# Shaping a minibinder against a ribosomal-protein-alanine N-acetyltransferase

The target, a ribosomal-protein-alanine N-acetyltransferase from an Acetobacteraceae bacterium: MILKSEVEKEKRIMRPICMAHVPLLALIDEKCFASDLCWSADLFRSVLETGGWGEFLMLAEMPIGFYLCRSVAGETEILTLGILPEFQGKGLGKYLMESLFKGAKSYKAEEIFLEVEESNFAARRLYQNSGFKILGRRADYYGKGRDAFVMGFRPVWPE

The starting minibinder, 63 residues long: MREFRWESLSEIIQEALRRLLEGEEGERAEQLYEVIAAYLELQYGIEVDDIEELKRILREAMA

Predicted structure:
């Protein structure tokens, strides 16, 4: 864990995701999520080709997390968000959400929403602490018996 | 000249670099190239068009 310790001393930076990054993004996603929840590289490409936007979370020179969103007509959807397991529980989710909100502000979001698996308590807590509320539930969204909560947030953008 | 810090890369990128420098070929090399090219663009803004260009850049960075 020497590399992790040294990286924790380095500056946090957010870098925009582009099409050239998809192979790396897919690899990081695979390390963040179970195999049945991972996105394929083709899905990442499709999202980016249709106006998806997001950033990598960098510690020093190492990409350790990411988020990807879609924005249409004042609505921003968080499509996916992940942080490598060895970097979780260190306040980095809040840092990533703050950068995501800056992006949503530039798209003039009036509402930000997402789906999250009911059993994903860590992600639900992150979103609730960021101001998201549960708006509803979608049965079997992640497979039989695996429901999703729909969560939403109406930001008030500071000056 | 920017110094290449081996220990500052993720284990996956470091292993990919090692395998390409050791002569990995075929489909596996193409996969390794794609990951490294993505990292180089993300971190350094280097556009990599093919595997020979990537090898040239790596040789220059390690010299």

The site on the target spans a helical stretch containing A20, H21, P23, L24, L27 and K31, the strand residues R15, F56, M58, M62 and P63, and the loop residue E61. The binder meets it with its first two helices. All structures here are computed, and every effect on binding is judged from those models, not measured.

Each design is compared with the working design, the best so far, which at first is the starting sequence.

## 1. Does A38→S/Y39→F bring about stronger predicted binding?

No, predicted binding weakens. In the binder's second helix, A38 sits against target H21 and L24, while Y39 touches target L24 and P63 and hydrogen-bonds to the E61 backbone. The changes add a hydroxyl at 38 and remove one at 39. The variant has no reliable pose, so its contacts cannot be read, and it is dropped.

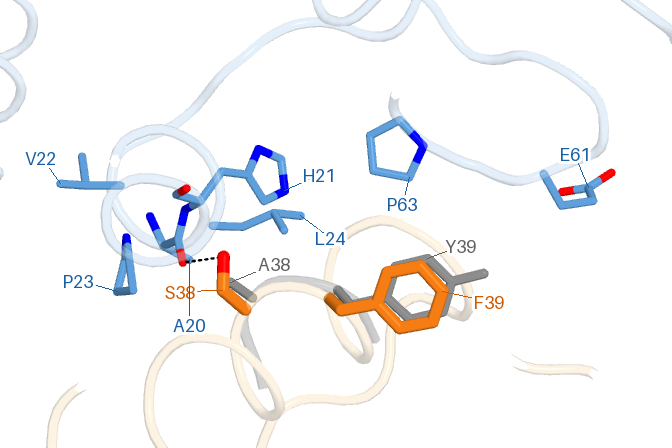
A38→S/Y39→F near target H21, L24, E61 and P63, with old side chains gray, new ones orange and target residues blue. These views use one predicted model apiece and draw its polar contacts as dashes; the text goes by what most predictions agree on, which may be fewer bonds.

## 2. Is E7→A/S10→G/E41→K predicted to be a stronger binder?

No, far weaker, and it is discarded. Binder E7 lies in a loop with no lasting contact, S10 rests on target M62, and E41 on target H21. Glycine may loosen the first helix, and lysine reverses the charge at 41, but the model finds no dependable placement to check either idea.

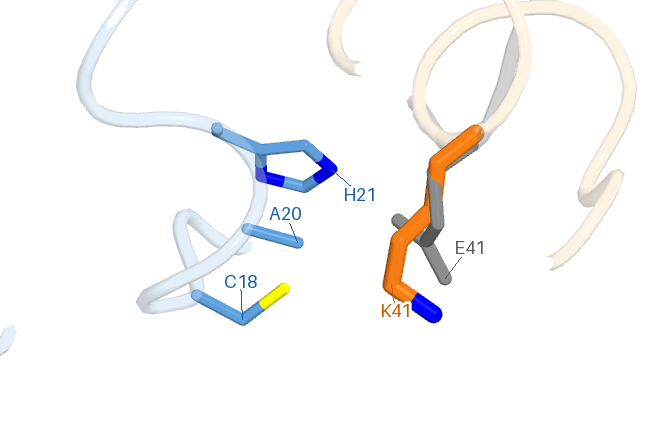
E41→K beside target C18, A20 and H21.

## 3. Does E7→L/A38→S/Y39→F gain or lose affinity in the model?

It gains predicted affinity and becomes the working design. Binder S38 hydrogen-bonds to the target backbone at A20, H21 and L24, which alanine's side chain cannot do. F39 gives up the bond to target E61 but lies against the nonpolar L24, M62 and P63. The backbones of binder R5 and L7 now bond to target K31, and L9 meets target L27, while S10 lets go of target M62.

Only E7→L separates this from design 1, so it makes the difference in this setting. Since L7 bonds through its backbone, leucine may act indirectly, by helping the loop settle.

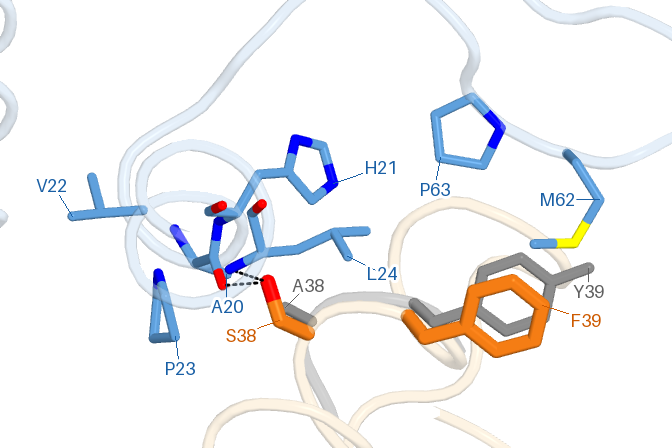
A38→S/Y39→F among target A20, H21, L24, M62 and P63.

## 4. How does E41→W/L42→I change predicted affinity?

It lowers it sharply, and neither change is kept. Binder E41 touches target A20, and L42 nestles among target R15, H21, F56, M58 and P63. Isoleucine branches closer to the backbone and may fit that pocket poorly, though the bulky tryptophan could also be responsible. No trustworthy pose emerges to decide between them.

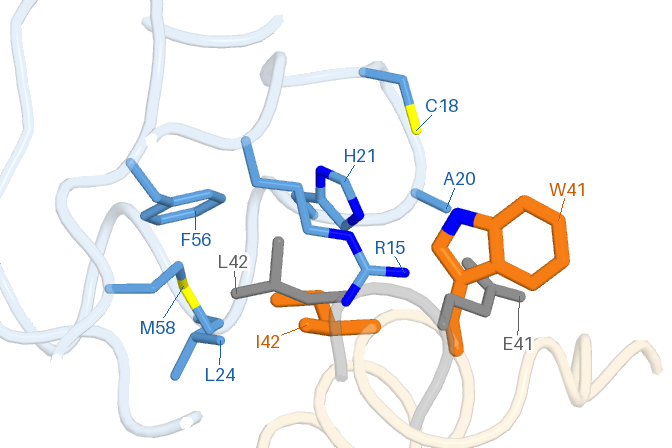
E41→W/L42→I near target R15, A20, H21, F56 and M58.

## 5. What would L40→R/Q43→V be expected to do to binding?

Weaken it, so the pair is set aside. Binder position 40 holds no steady target contact with either residue. V43 loses glutamine's hydrogen bonds to target E61 but still touches it, and bonds through its backbone to target R15. The binder also shifts: its loop releases target K31, L9 leaves target L27, and E11 approaches the like-charged target E86. That shift may outweigh the new contacts of binder V35 with target P23 and L24.

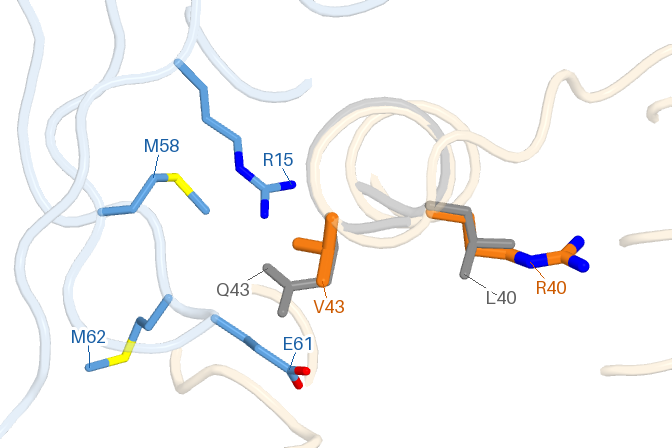
L40→R/Q43→V with target R15, M58, E61 and M62.

## 6. Does S38→Y/F39→L/E41→L strengthen predicted binding?

No, predicted binding weakens greatly, and the working design stays. Binder S38 sits tight against the target backbone around A20 to L24, where a tyrosine ring probably lacks room. Leucines also replace the ring that covers target L24, M62 and P63 and the glutamate beside target A20. With no credible pose, the blame cannot be divided.

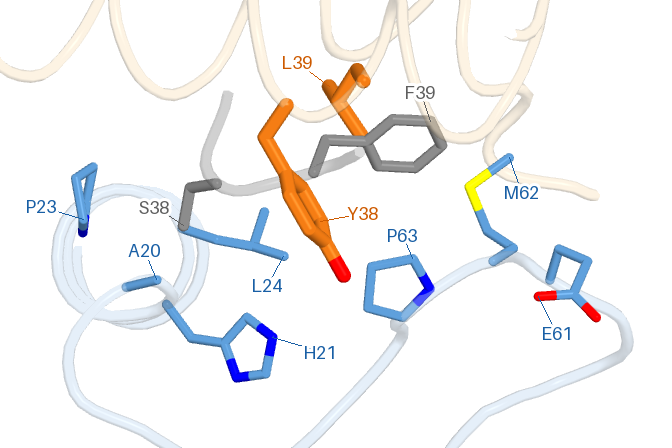
S38→Y/F39→L near target A20, H21, L24, M62 and P63.

## 7. Is Q43→V/K55→V a stronger binder in the model?

Yes, far stronger by prediction, and both changes are carried forward. Binder V43 again trades hydrogen bonds with target E61 for a backbone bond to target R15, while staying against E61. Position 55, in the third helix, has no stable target contact before or after. Design 5 shares V43 yet loses ground, so the accompanying change matters, and the contacts alone do not explain so large a gain.

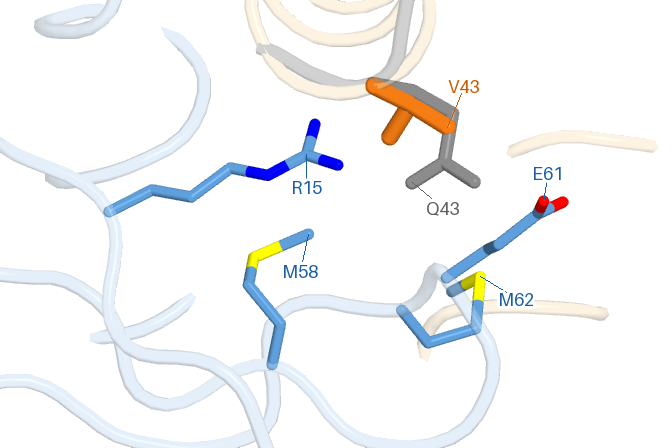
Q43→V beside target R15, M58, E61 and M62.

## 8. Does I12→D/E52→D gain or lose predicted affinity?

It loses affinity and is not kept. Binder I12, in the first helix, rests on target L27 and K31. Aspartate forms a salt bridge with K31 but leaves L27, as do binder M1 and V35. The L7 bond to target K31 also goes, though binder W6 reaches target F87. Position 52 stays off the interface. An exposed salt bridge seems poor compensation for uncovering a leucine.

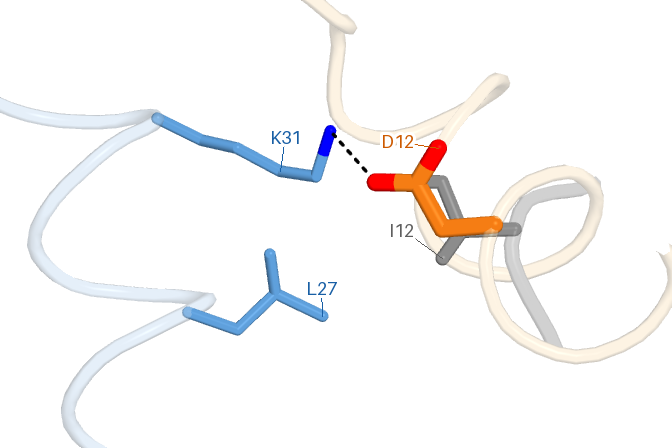
I12→D facing target L27 and K31.

## 9. How does L7→S/E34→Q/L42→K/Y44→F change modelled affinity?

It lowers it greatly, and no convincing pose remains. Binder L7 bonds to target K31, E34 leans on target P23, and Y44 only grazes target E61. The likeliest culprit is L42→K, which would put a charge into a largely nonpolar pocket beside the positive target R15. Losing leucine at 7 could hurt too. All these changes are dropped.

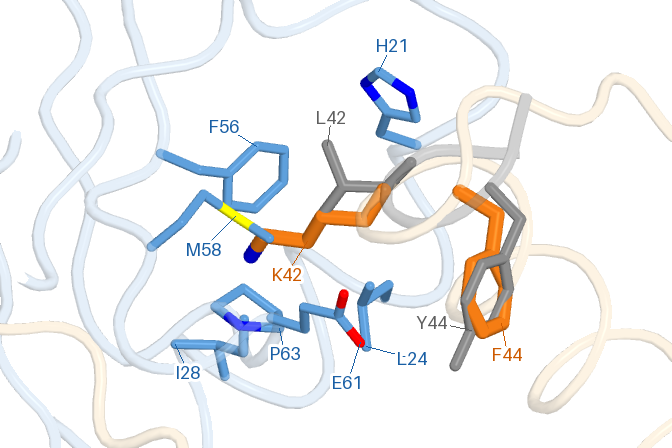
L42→K/Y44→F laid onto the earlier design's pose, near target H21, F56, M58, E61 and P63.

## 10. What should L7→F/S10→A do to predicted binding?

Weaken it, which leaves the working design in place. Binder position 7 exchanges its backbone bond to target K31 for ring contacts with target M62, I64 and F87. Position 10 just brushes target M62 either way. Binder W6 and S8 find new partners, but M1, I12 and V35 all leave target L27. As in design 8, contacts gained elsewhere apparently fail to repay that loss.

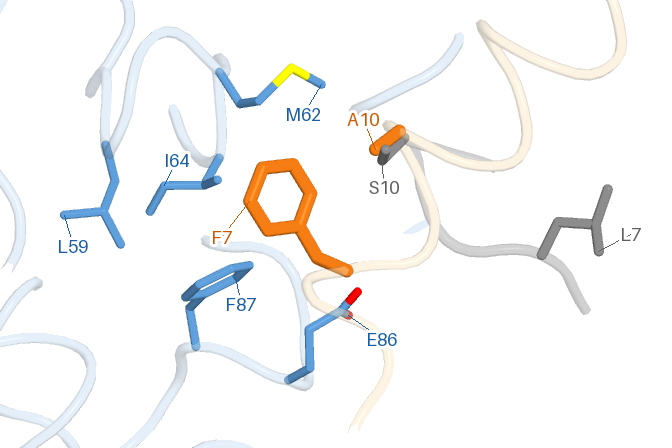
L7→F/S10→A near target M62, I64, E86 and F87, with the old binder laid onto the new pose.

## 11. Does M1→L/F39→M/E41→W/V43→I yield stronger predicted binding?

No, predicted binding weakens, and the set is rejected. Binder M39 keeps target L24 but misses M62 and P63, which the ring reaches. W41 lies against target A20 and H21 without glutamate's hydrogen bond to H21. I43 retains the backbone bond to target R15 but loses E61, and L1 only skims target L27 and E30. These small losses plausibly add up, despite a new backbone bond from binder F4 to target K31.

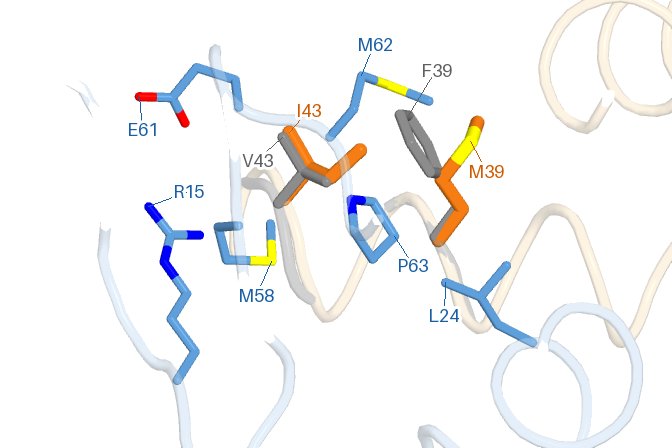
F39→M/V43→I near target R15, L24, E61, M62 and P63.

## 12. Is E41→H/D49→E/D50→N/A63→Q predicted to bind more strongly?

Yes, and it becomes the working design. Binder H41 preserves the hydrogen bond to target H21 and adds close contact with A20 and H21, as suits a compact, polar ring. Positions 49, 50 and 63 lie in loops with no persistent target contact. Histidine is the most likely source of the gain, although no design tests it alone.

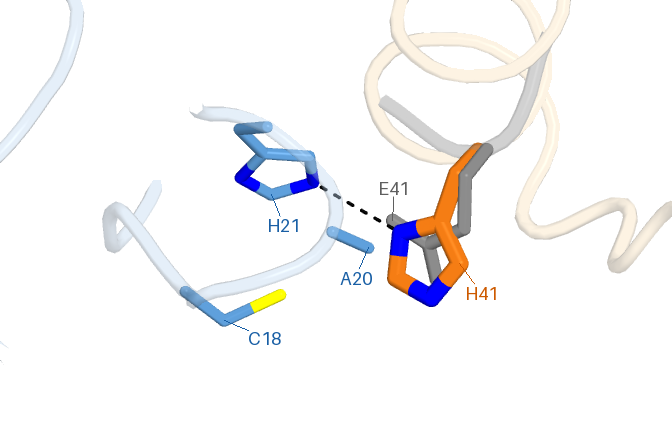
E41→H beside target C18, A20 and H21.

## 13. Does R5→K/S38→V/L42→K/V43→A gain or lose affinity in the model?

It loses a great deal of predicted affinity, cannot be placed reliably, and is discarded. Valine at 38 lacks the hydroxyl that bonds to the backbone of target A20 and L24, and lysine again replaces the pocket-filling L42. Binder R5 and V43 bond to target K31 and R15 through their backbones, so the changes there look less suspect.

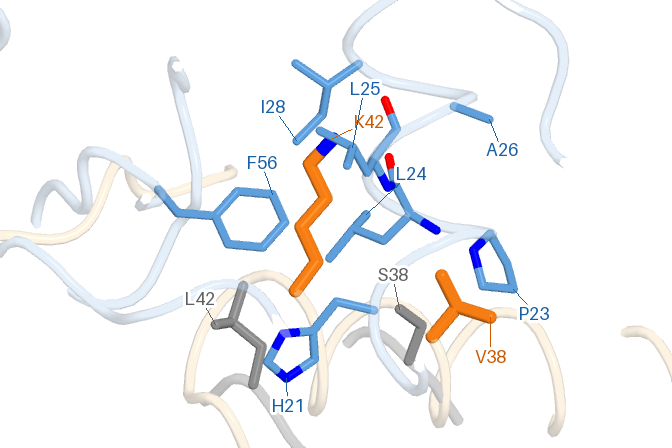
S38→V/L42→K laid onto the earlier design's pose, near target H21, P23, L24 and F56.

## 14. How does E22→D/E30→Q change predicted affinity?

It leaves it about the same, and the pair is not adopted. Binder positions 22 and 30, in the first and second helices, make no sustained contact with the target before or after. That is probably why these mild changes go unnoticed.

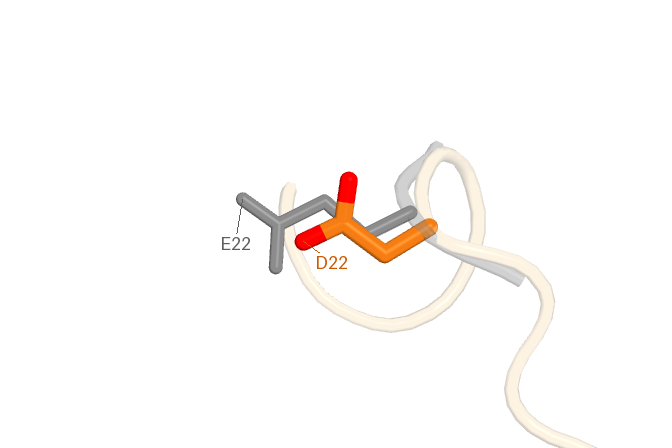
E22→D, with no target residue close enough to be drawn.

## 15. What would S8→T/E22→D be expected to do to binding?

Next to nothing, so the working design stands. Binder S8 is a loop residue with only glancing contact with target K31 and E86. Threonine, also small and polar, brushes E86 alone, and D22 again stays clear of the target.

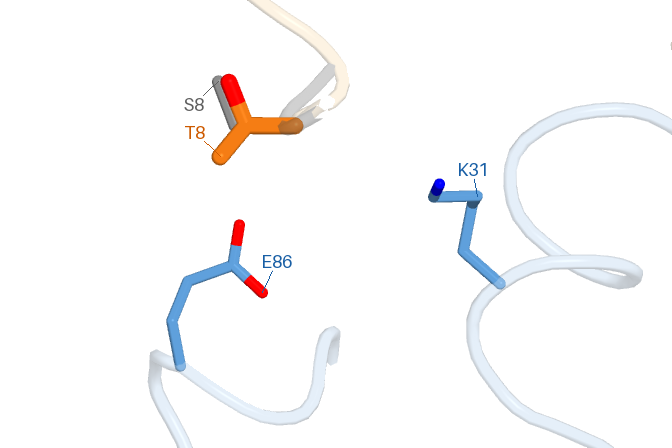
S8→T near target K31 and E86.

## 16. Does F39→Y/V43→A bring about stronger predicted binding?

No; predicted binding roughly matches the working design, which is retained. Binder Y39 covers target L24, M62 and P63 and regains the bond to the E61 backbone. A43 keeps valine's contacts with target R15 and E61, while binder I13 and Y44 pick up target M62 and E61. The ring seems to matter more than its hydroxyl, and the tolerance of A43 points to other causes for the loss in design 13.

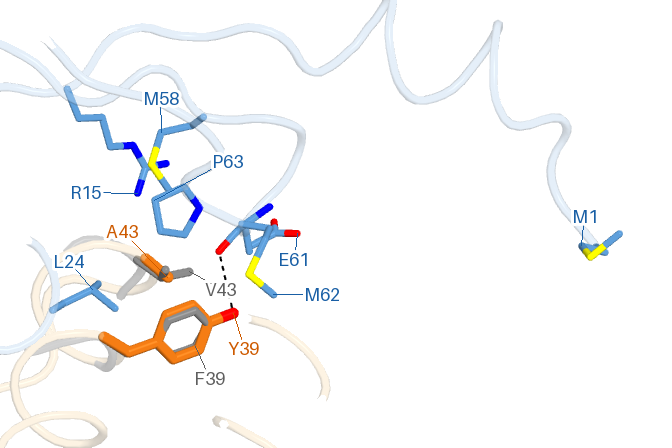
F39→Y/V43→A among target R15, L24, E61, M62 and P63.

## 17. Is S10→K/E22→D a stronger binder in the model?

No, it is predicted to be about equivalent and is not taken up. Binder position 10 scarcely reaches target M62 as serine or lysine, and D22 remains away from the interface. The added charge can presumably stay in solvent.

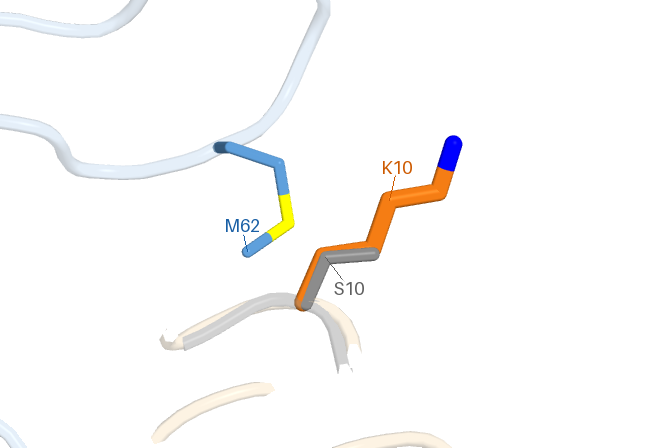
S10→K beside target M62.

## 18. Does E34→R/F39→Y gain or lose predicted affinity?

Neither; it is essentially unchanged, and the working design stays. Binder R34 leans on target P23 as glutamate does, suggesting that charge matters little there. Y39 keeps target L24 and P63 and bonds to the E61 backbone, but leaves M62. Binder I13 takes up that contact and Y44 bonds to target E61, with no net benefit.

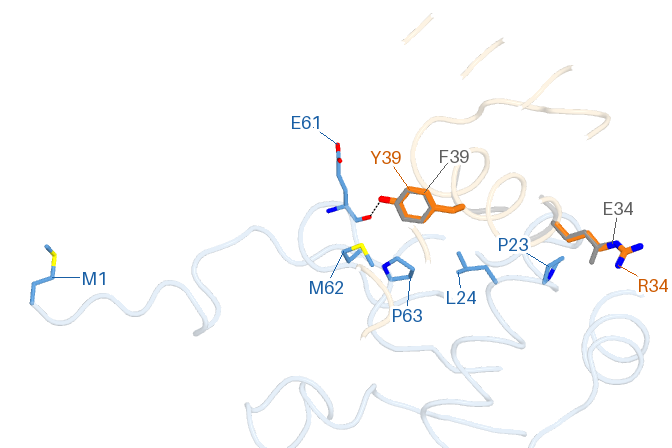
E34→R/F39→Y near target P23, L24, E61, M62 and P63.

## Which design comes out best?

Design 12 does, with a confidently modelled interface and far stronger predicted binding than the start. It carries E7→L/A38→S/Y39→F/E41→H/Q43→V/D49→E/D50→N/K55→V/A63→Q.

Its sequence: MREFRWLSLSEIIQEALRRLLEGEEGERAEQLYEVIASFLHLVYGIEVENIEELVRILREAMQ

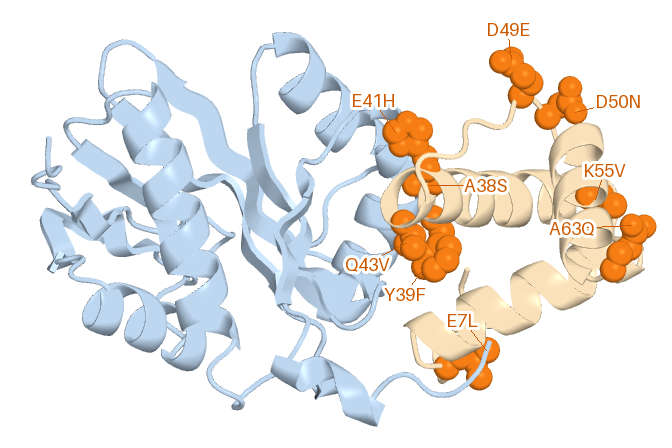
The whole final complex, with the target pale blue, the binder pale orange and the side chains that differ from the start as orange spheres.

## What does this target want from a binder?

The predictions favor a second helix with leucine at 42, in the pocket formed by target R15, H21, F56, M58 and P63. Around it they favor a small serine at 38 to bond to the target backbone, phenylalanine or tyrosine at 39 over target L24 and P63, and histidine at 41 against target A20 and H21. A small nonpolar residue suits 43, whose backbone bonds to target R15.

They also favor keeping target L27 covered by the nonpolar binder residues L9, I12 and V35, with L9 reaching on to target I28, M62, P63 and L84. Leucine at 7 appears to support the loop's backbone bonds to target K31. Binder positions 8, 10, 22, 30 and 34 tolerate the polar replacements tried.

The predictions disfavor designs that replace L42, enlarge S38, remove the ring at 39 or put a charge at 12, though each of these comes with other changes. A new salt bridge or ring contact is unlikely to help if it pulls the binder off target L27 and K31.